Design review: a minibinder against a Cyanophyceae lipase

Target, a lipase from Cyanophyceae: MSTPNIILEGYLAGAGDYIPIAQKLKNKNLLATVVPLKWWEWVPTVGGRSIASILEKLDQTVNLELEKTGASKVNIIAHSAGGWLSRIYLGDRPYYDKVWNARPKVAKLICLGTPQRSLEPWSLPNLGFVNDNYPDAFYDDIEYICIAGKSVQGKKSTPKKWLAYSSYELTTGQGDAWGDGIIPIEAAYLDGATNIAIDGVYHSPRSGKWYGSQEVVDIWAKYLL

Starting binder and first template: LKFSDDDEDESDLSPEEKKERKAAAKELLAYLKKAPGGRILYEIIKHYHNKSQPKALAEVDDE

Predicted complex (target, then binder):
Amino acid sequence: MSTPNIILEGYLAGAGDYIPIAQKLKNKNLLATVVPLKWWEWVPTVGGRSIASILEKLDQTVNLELEKTGASKVNIIAHSAGGWLSRIYLGDRPYYDKVWNARPKVAKLICLGTPQRSLEPWSLPNLGFVNDNYPDAFYDDIEYICIAGKSVQGKKSTPKKWLAYSSYELTTGQGDAWGDGIIPIEAAYLDGATNIAIDGVYHSPRSGKWYGSQEVVDIWAKYLL
Amino acid sequence: LKFSDDDEDESDLSPEEKKERKAAAKELLAYLKKAPGGRILYEIIKHYHNKSQPKALAEVDDE
Repeated sequence: MSTPNIILEGYLAGAGDYIPIAQKLKNKNLLATVVPLKWWEWVPTVGGRSIASILEKLDQTVNLELEKTGASKVNIIAHSAGGWLSRIYLGDRPYYDKVWNARPKVAKLICLGTPQRSLEPWSLPNLGFVNDNYPDAFYDDIEYICIAGKSVQGKKSTPKKWLAYSSYELTTGQGDAWGDGIIPIEAAYLDGATNIAIDGVYHSPRSGKWYGSQEVVDIWAKYLL
Repeated sequence: LKFSDDDEDESDLSPEEKKERKAAAKELLAYLKKAPGGRILYEIIKHYHNKSQPKALAEVDDE
């Protein structure tokens, strides 16, 4: 039985930008489903508040696909914040008032431009929880793959490079790093994971080639075979 | 604060969902005004959710 692939969006994104990723995976004869979120469903979570409502949508999608396919496990493909949300989902410690404990249902976690570490105040409470409890590629029976984009070096020279500089500085304290325009490469890796940087890849489809572009999907989808 | 024009599925939204979206946008803006680093976060959201964005640079990196 083929392992279903579950696609989880990034913060405030909405599911629409990820439908083409699912189609590209289906064209490779892979099972793919996007978690059905509207961007405004994220708003109660801002400011470092609980993301449990997002995890409920993720869990519903996972369980439906397991039931529909008869598979015992899924793969999760998570963009940006979705990656560290998925790390909370795997875990066996109480997150607020619930233990998600999805580890037995997940085979692989592919993180696409995920800030695995960040000093950014909205991310810090939740990243603190995940990194204190589940550091790095924490579970030996889960394959972690981290994809970082290398398209923009942060500089205080032009608006685009300045935005990247500011975002990288907010994330790691080093604005002059290389990254995908939002997340510097060093923040996107997990020790013990497969960590890959891809040249010319941006954080979002509005900036150009990104994690959902055909040639980039062709690279990371090999880990799903 | 404007979110992507790619919300083309707005025709599928119920009146209640449209109301939720409007309320959510207002709440998000209020949080961005209060948050440490909120201006940078606002510019990130604006850049990645609006169609208008800075184009490539005729840059002088040696400023």

All structures and binding effects described here were predicted by computation, not measured in a laboratory.

Round 1 changed the binder's Glu27 to Asp and Leu32 to Ser, giving a poorer predicted binder with no reliable pose. Glu27 had formed a salt bridge with target Arg49 and touched Val43, while Leu32 lay against target Trp122. Shortening the acid, losing the hydrophobic leucine, or both may have been responsible.

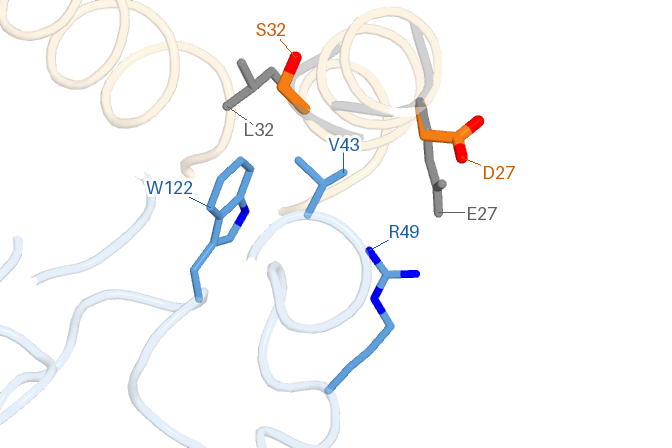
Glu27 to Asp and Leu32 to Ser, with old side chains gray, new ones orange, and target Val43, Arg49 and Trp122 blue. These views use one predicted model apiece and draw its polar contacts as dashes; the description keeps to bonds found in a majority of the models.

In round 2, Leu57 to Tyr left predicted binding about the same and was not kept. The leucine had rested on target Lys160. The tyrosine found no lasting partner and the binder shifted, suggesting that this contact was dispensable.

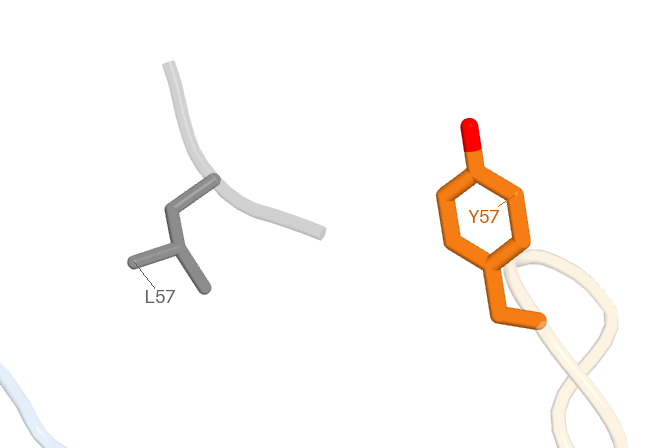
Leu57 to Tyr, with the old binder overlaid on the new pose and no target residue close enough to draw.

Round 3 combined Leu28 to Lys, Leu32 to Ile, Ile40 to Asn and Glu59 to Ala, and was predicted to destabilize the complex severely. No dependable pose emerged. Leu28 had nestled among target Leu12, Val43 and Trp122, and Ile40 against target Ser166 and Leu170. Burying a charge and an amide there probably cost more than the conservative swap at 32 or the loss of Glu59, which had no steady partner.

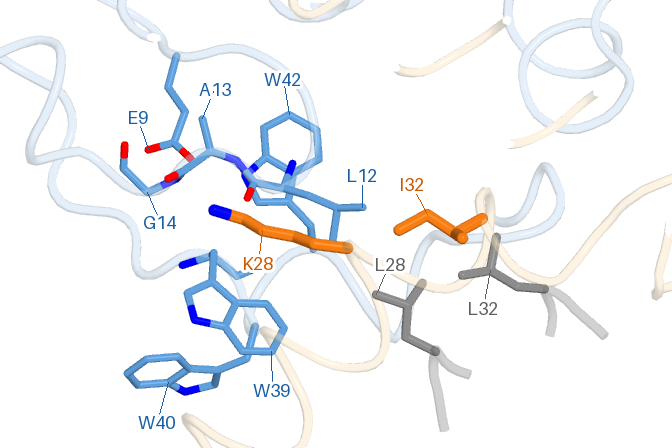
Leu28 to Lys and Leu32 to Ile, overlaid on the template's pose near target Leu12, Trp39 and Trp40.

Round 4, Tyr48 to His with Asp62 to Ala, produced a better predicted binder that became the template. Tyr48 had leaned on target Ile182 and Ser204. The smaller histidine kept a backbone hydrogen bond to target Arg206, fitted against Ala13, Ser204 and Pro205, and added a hydrogen bond to Ser204. Binder His49 also gained a backbone hydrogen bond to target Arg206. Position 62 had no stable contact either way, making His48 the likelier contributor, though it was not tested alone.

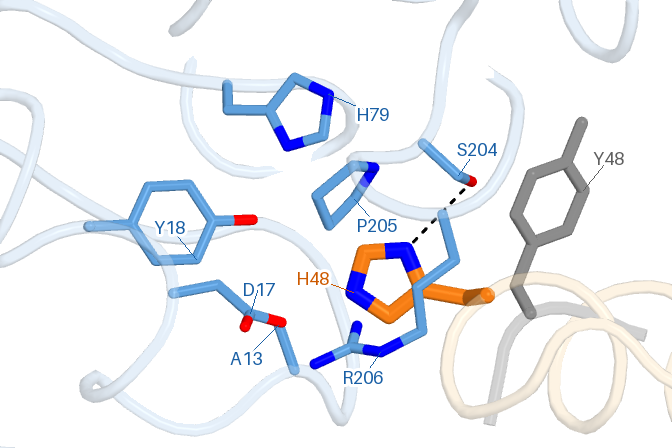
Tyr48 to His among target Ala13, Ser204, Pro205 and Arg206.

Phe3 to Tyr and Asp61 to Asn, in round 5, yielded a far poorer predicted binder that could not be placed reliably. Phe3 had touched target Trp39, while Asp61 had no steady partner in this template. These contacts did not explain so large an effect.

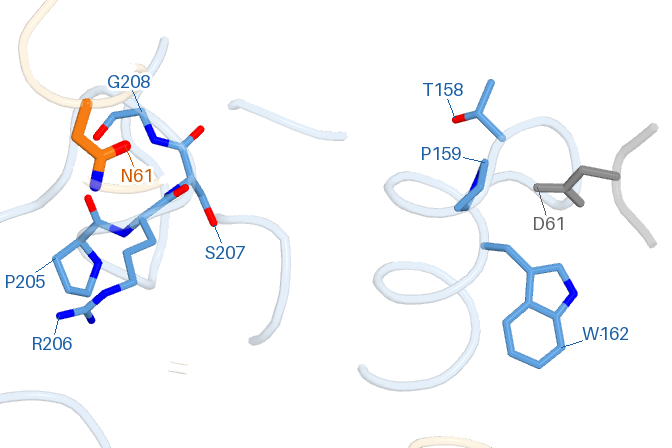
Asp61 to Asn, overlaid on the template's pose near target Pro159, Trp162 and Arg206.

Round 6 changed Gln53 to Ile, which was predicted to stabilize the complex and was carried forward. The glutamine had touched target Pro159; in a shifted pose, the isoleucine met target Leu12 and Trp39, nonpolar partners that plausibly suited its branched hydrocarbon. Binder Ile44 reached target Leu163, and His49 hydrogen-bonded to the backbone of target Tyr11, although binder Phe3 and Asp6 let go of Trp39.

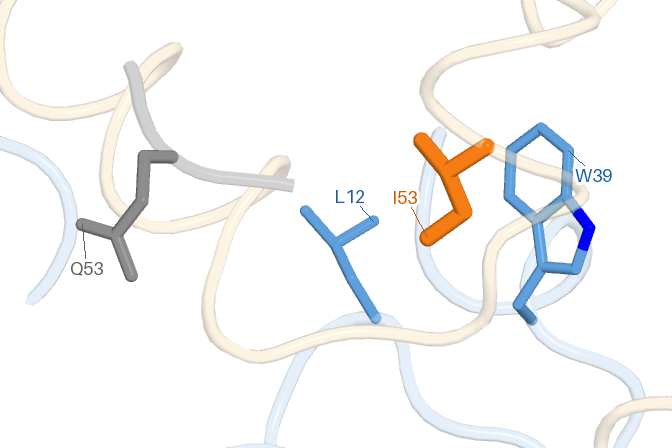
Gln53 to Ile beside target Leu12 and Trp39, with the old binder overlaid on the new pose.

In round 7, Leu28 to Arg and His49 to Asp made a much poorer predicted binder. Its placement was uncertain. Leu28 had still faced the hydrophobic patch of target Leu12, Val43 and Trp122, probably a poor setting for arginine. Aspartate may also have failed to replace the histidine's packing on target Leu12 and its bond to Tyr11.

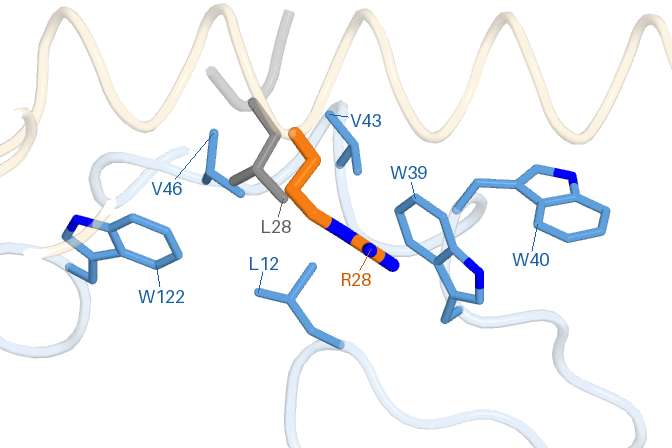
Leu28 to Arg, overlaid on the template's pose near target Leu12, Val43 and Trp122.

Round 8 paired Arg21 to Lys with His47 to Glu, and this better predicted binder became the template. Lys21 lay against target Trp39 and Trp40 as the arginine had. Glu47 preserved the contact with target Leu163 and added a salt bridge to Lys160. That charge pairing was the most apparent explanation, though the mutations were not separated.

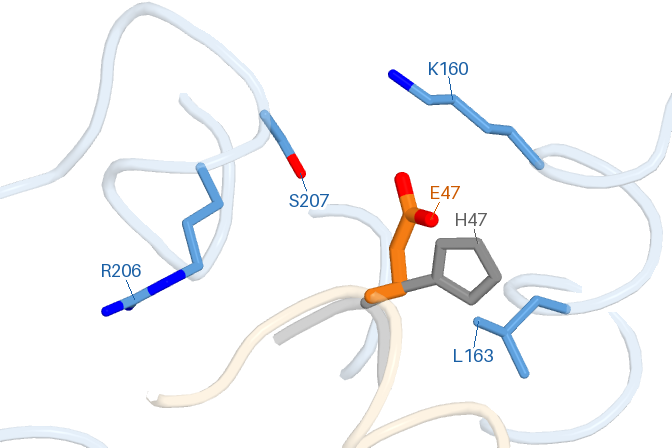
His47 to Glu near target Lys160 and Leu163.

Round 9 introduced Lys18 to Arg, Lys26 to Arg, Asn50 to Ser and Lys55 to Arg. The set was predicted to stabilize the complex and was kept. Positions 18, 26 and 55 had no persistent target contact before or after, and residue 50 only grazed target Arg206 in both forms, so the contacts left the gain unexplained.

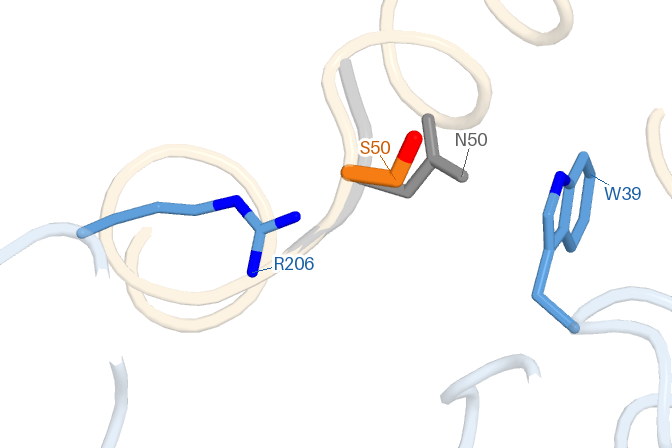
Asn50 to Ser near target Trp39 and Arg206.

Pro36 to Leu and Ser50 to His, in round 10, were predicted to destabilize the complex greatly. Position 36 lost its faint contact with target Pro121 and Trp122, yet His50 gained a backbone hydrogen bond with target Leu12 and packing against Ala13 and Trp39. Both mutations lay in binder loops, where losing a rigid proline or enlarging a small residue may have outweighed the added contacts.

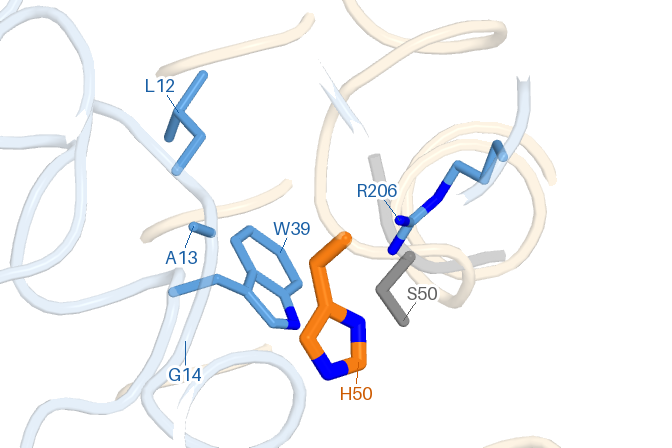
Ser50 to His beside target Leu12, Ala13 and Trp39.

Round 11 changed Glu20 to Leu and Ser52 to Trp, and the result was a poorer predicted binder. Glu20 had rested on target Trp40, and Ser52 had hydrogen-bonded to target Trp39. Their replacements merely brushed those tryptophans, so extra hydrophobicity apparently did not make up for the lost fit and hydrogen bond.

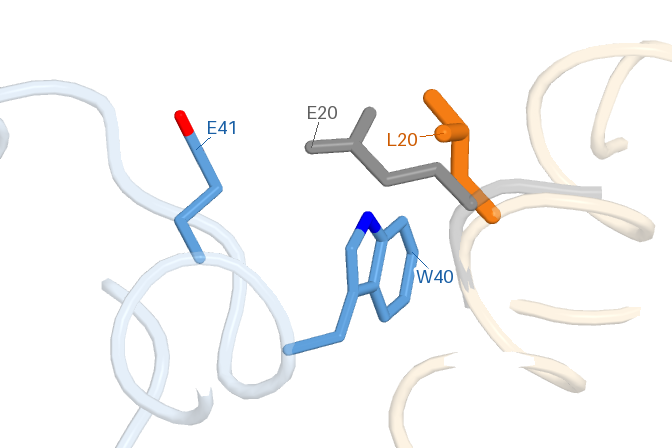
Glu20 to Leu near target Trp40 and Glu41.

Round 12 brought together Lys21 to Met, Glu43 to Ile, His48 to Lys and Ser52 to Trp, giving a far poorer predicted binder. Positions 21 and 43 kept their packing partners. Lys48 touched target His203 but gave up Ile182 and the hydrogen bond to Ser204, and Trp52 again lacked the bond to target Trp39. The salt bridge from Glu47 to target Lys160 also disappeared. These losses may have added up.

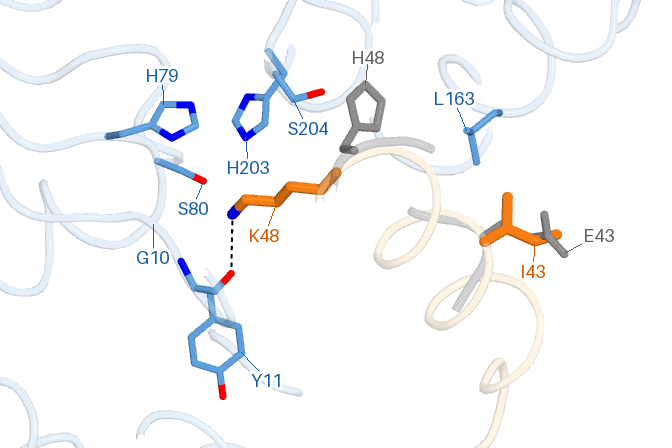
His48 to Lys and Glu43 to Ile near target Leu163, His203 and Ser204.

In round 13, Leu28 to Gly and Ser50 to Trp were predicted to destabilize the complex sharply, leaving no trustworthy pose. Glycine removed the side chain that had met target Val43 and may have loosened the binder's second helix. Tryptophan may have crowded the loop where serine had only skimmed target Arg206.

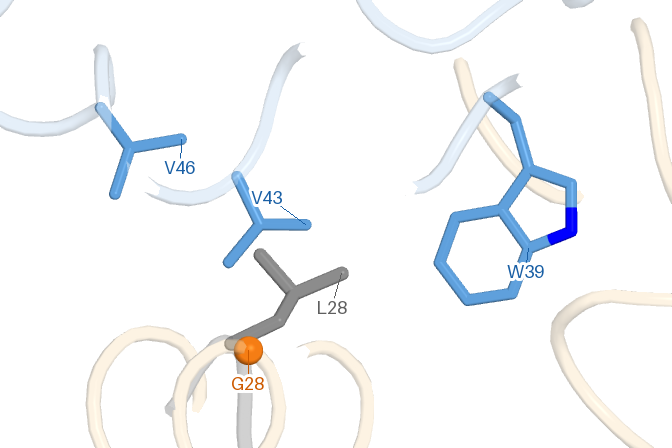
Leu28 to Gly near target Trp39, Val43 and Val46.

Round 14, His48 to Glu with Ser52 to Tyr, gave a poorer predicted binder. Glu48 retained the packing on target Ile182 and Ser204 and extended its hydrogen bonding to Ser207. However, Tyr52 lost the serine's bond to target Trp39, and binder Glu47 lost its salt bridge. Those losses, or the cost of stripping water from a carboxylate, may have outweighed the new bonds.

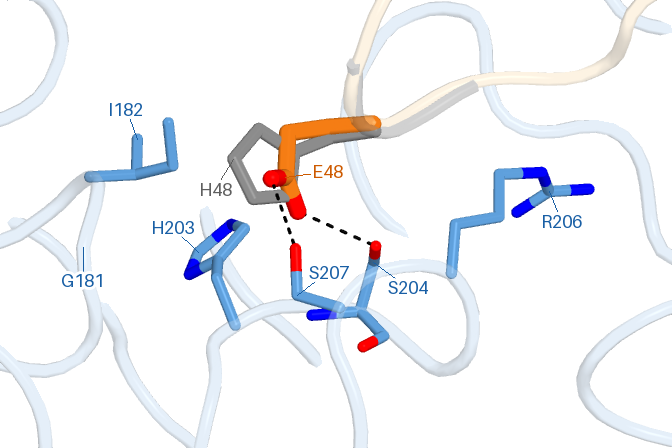
His48 to Glu among target Ile182, Ser204, Arg206 and Ser207.

Round 15 changed Glu47 to Tyr and Ile53 to Met and was predicted to destabilize the complex strongly. Tyr47 still touched target Leu163 but could not form the salt bridge with Lys160. Met53 kept target Trp39 and reached Leu12, while binder Ile45 lost Leu12 and His48 lost its backbone bond to target Arg206. The missing charge was a plausible cause, though the methionine could not be excluded.

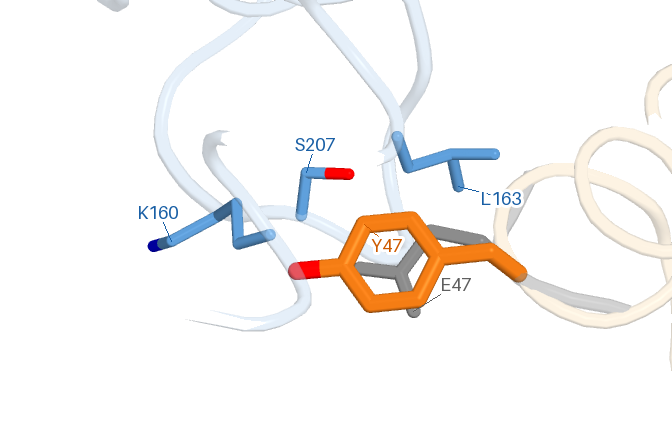
Glu47 to Tyr near target Lys160, Leu163 and Ser207.

The best design was the round 9 template, a far better predicted binder than the start, with a confidently modelled interface. It carried Arg18, Lys21, Arg26, Glu47, His48, Ser50, Ile53, Arg55 and Ala62.

Final sequence: LKFSDDDEDESDLSPEERKEKKAAARELLAYLKKAPGGRILYEIIKEHHSKSIPRALAEVDAE

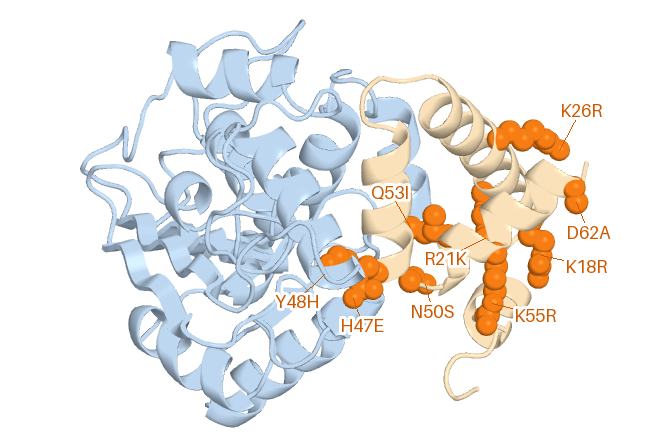
The final complex, with the target pale blue, the binder pale orange and side chains that differ from the start as orange spheres.

The predictions favored a binder that covered the target's exposed hydrophobic residues with well-fitted, largely nonpolar side chains: Ala24 and Leu28 on target Val43, Tyr31 and Leu41 on Trp122, Ile40 on Leu170, Ile44 on Ile182, Ile45 on Leu12 and Ile53 on Trp39. Only Ile53 had the support of an isolated mutation. Around this packing they favored specific polar partners: glutamates at binder positions 27 and 47 for target Arg49 and Lys160, histidines at 48 and 49 for target Ser204 and the Tyr11 backbone, and a small serine at 52 for target Trp39.

They disfavored variants with charge or glycine at binder position 28, polar residues at 32 or 40, charged replacements at 48 or 49, bulky rings at 50 or 52, or the loss of Pro36 or Glu47. Each of these warnings came from combined mutations, so individual blame remained uncertain.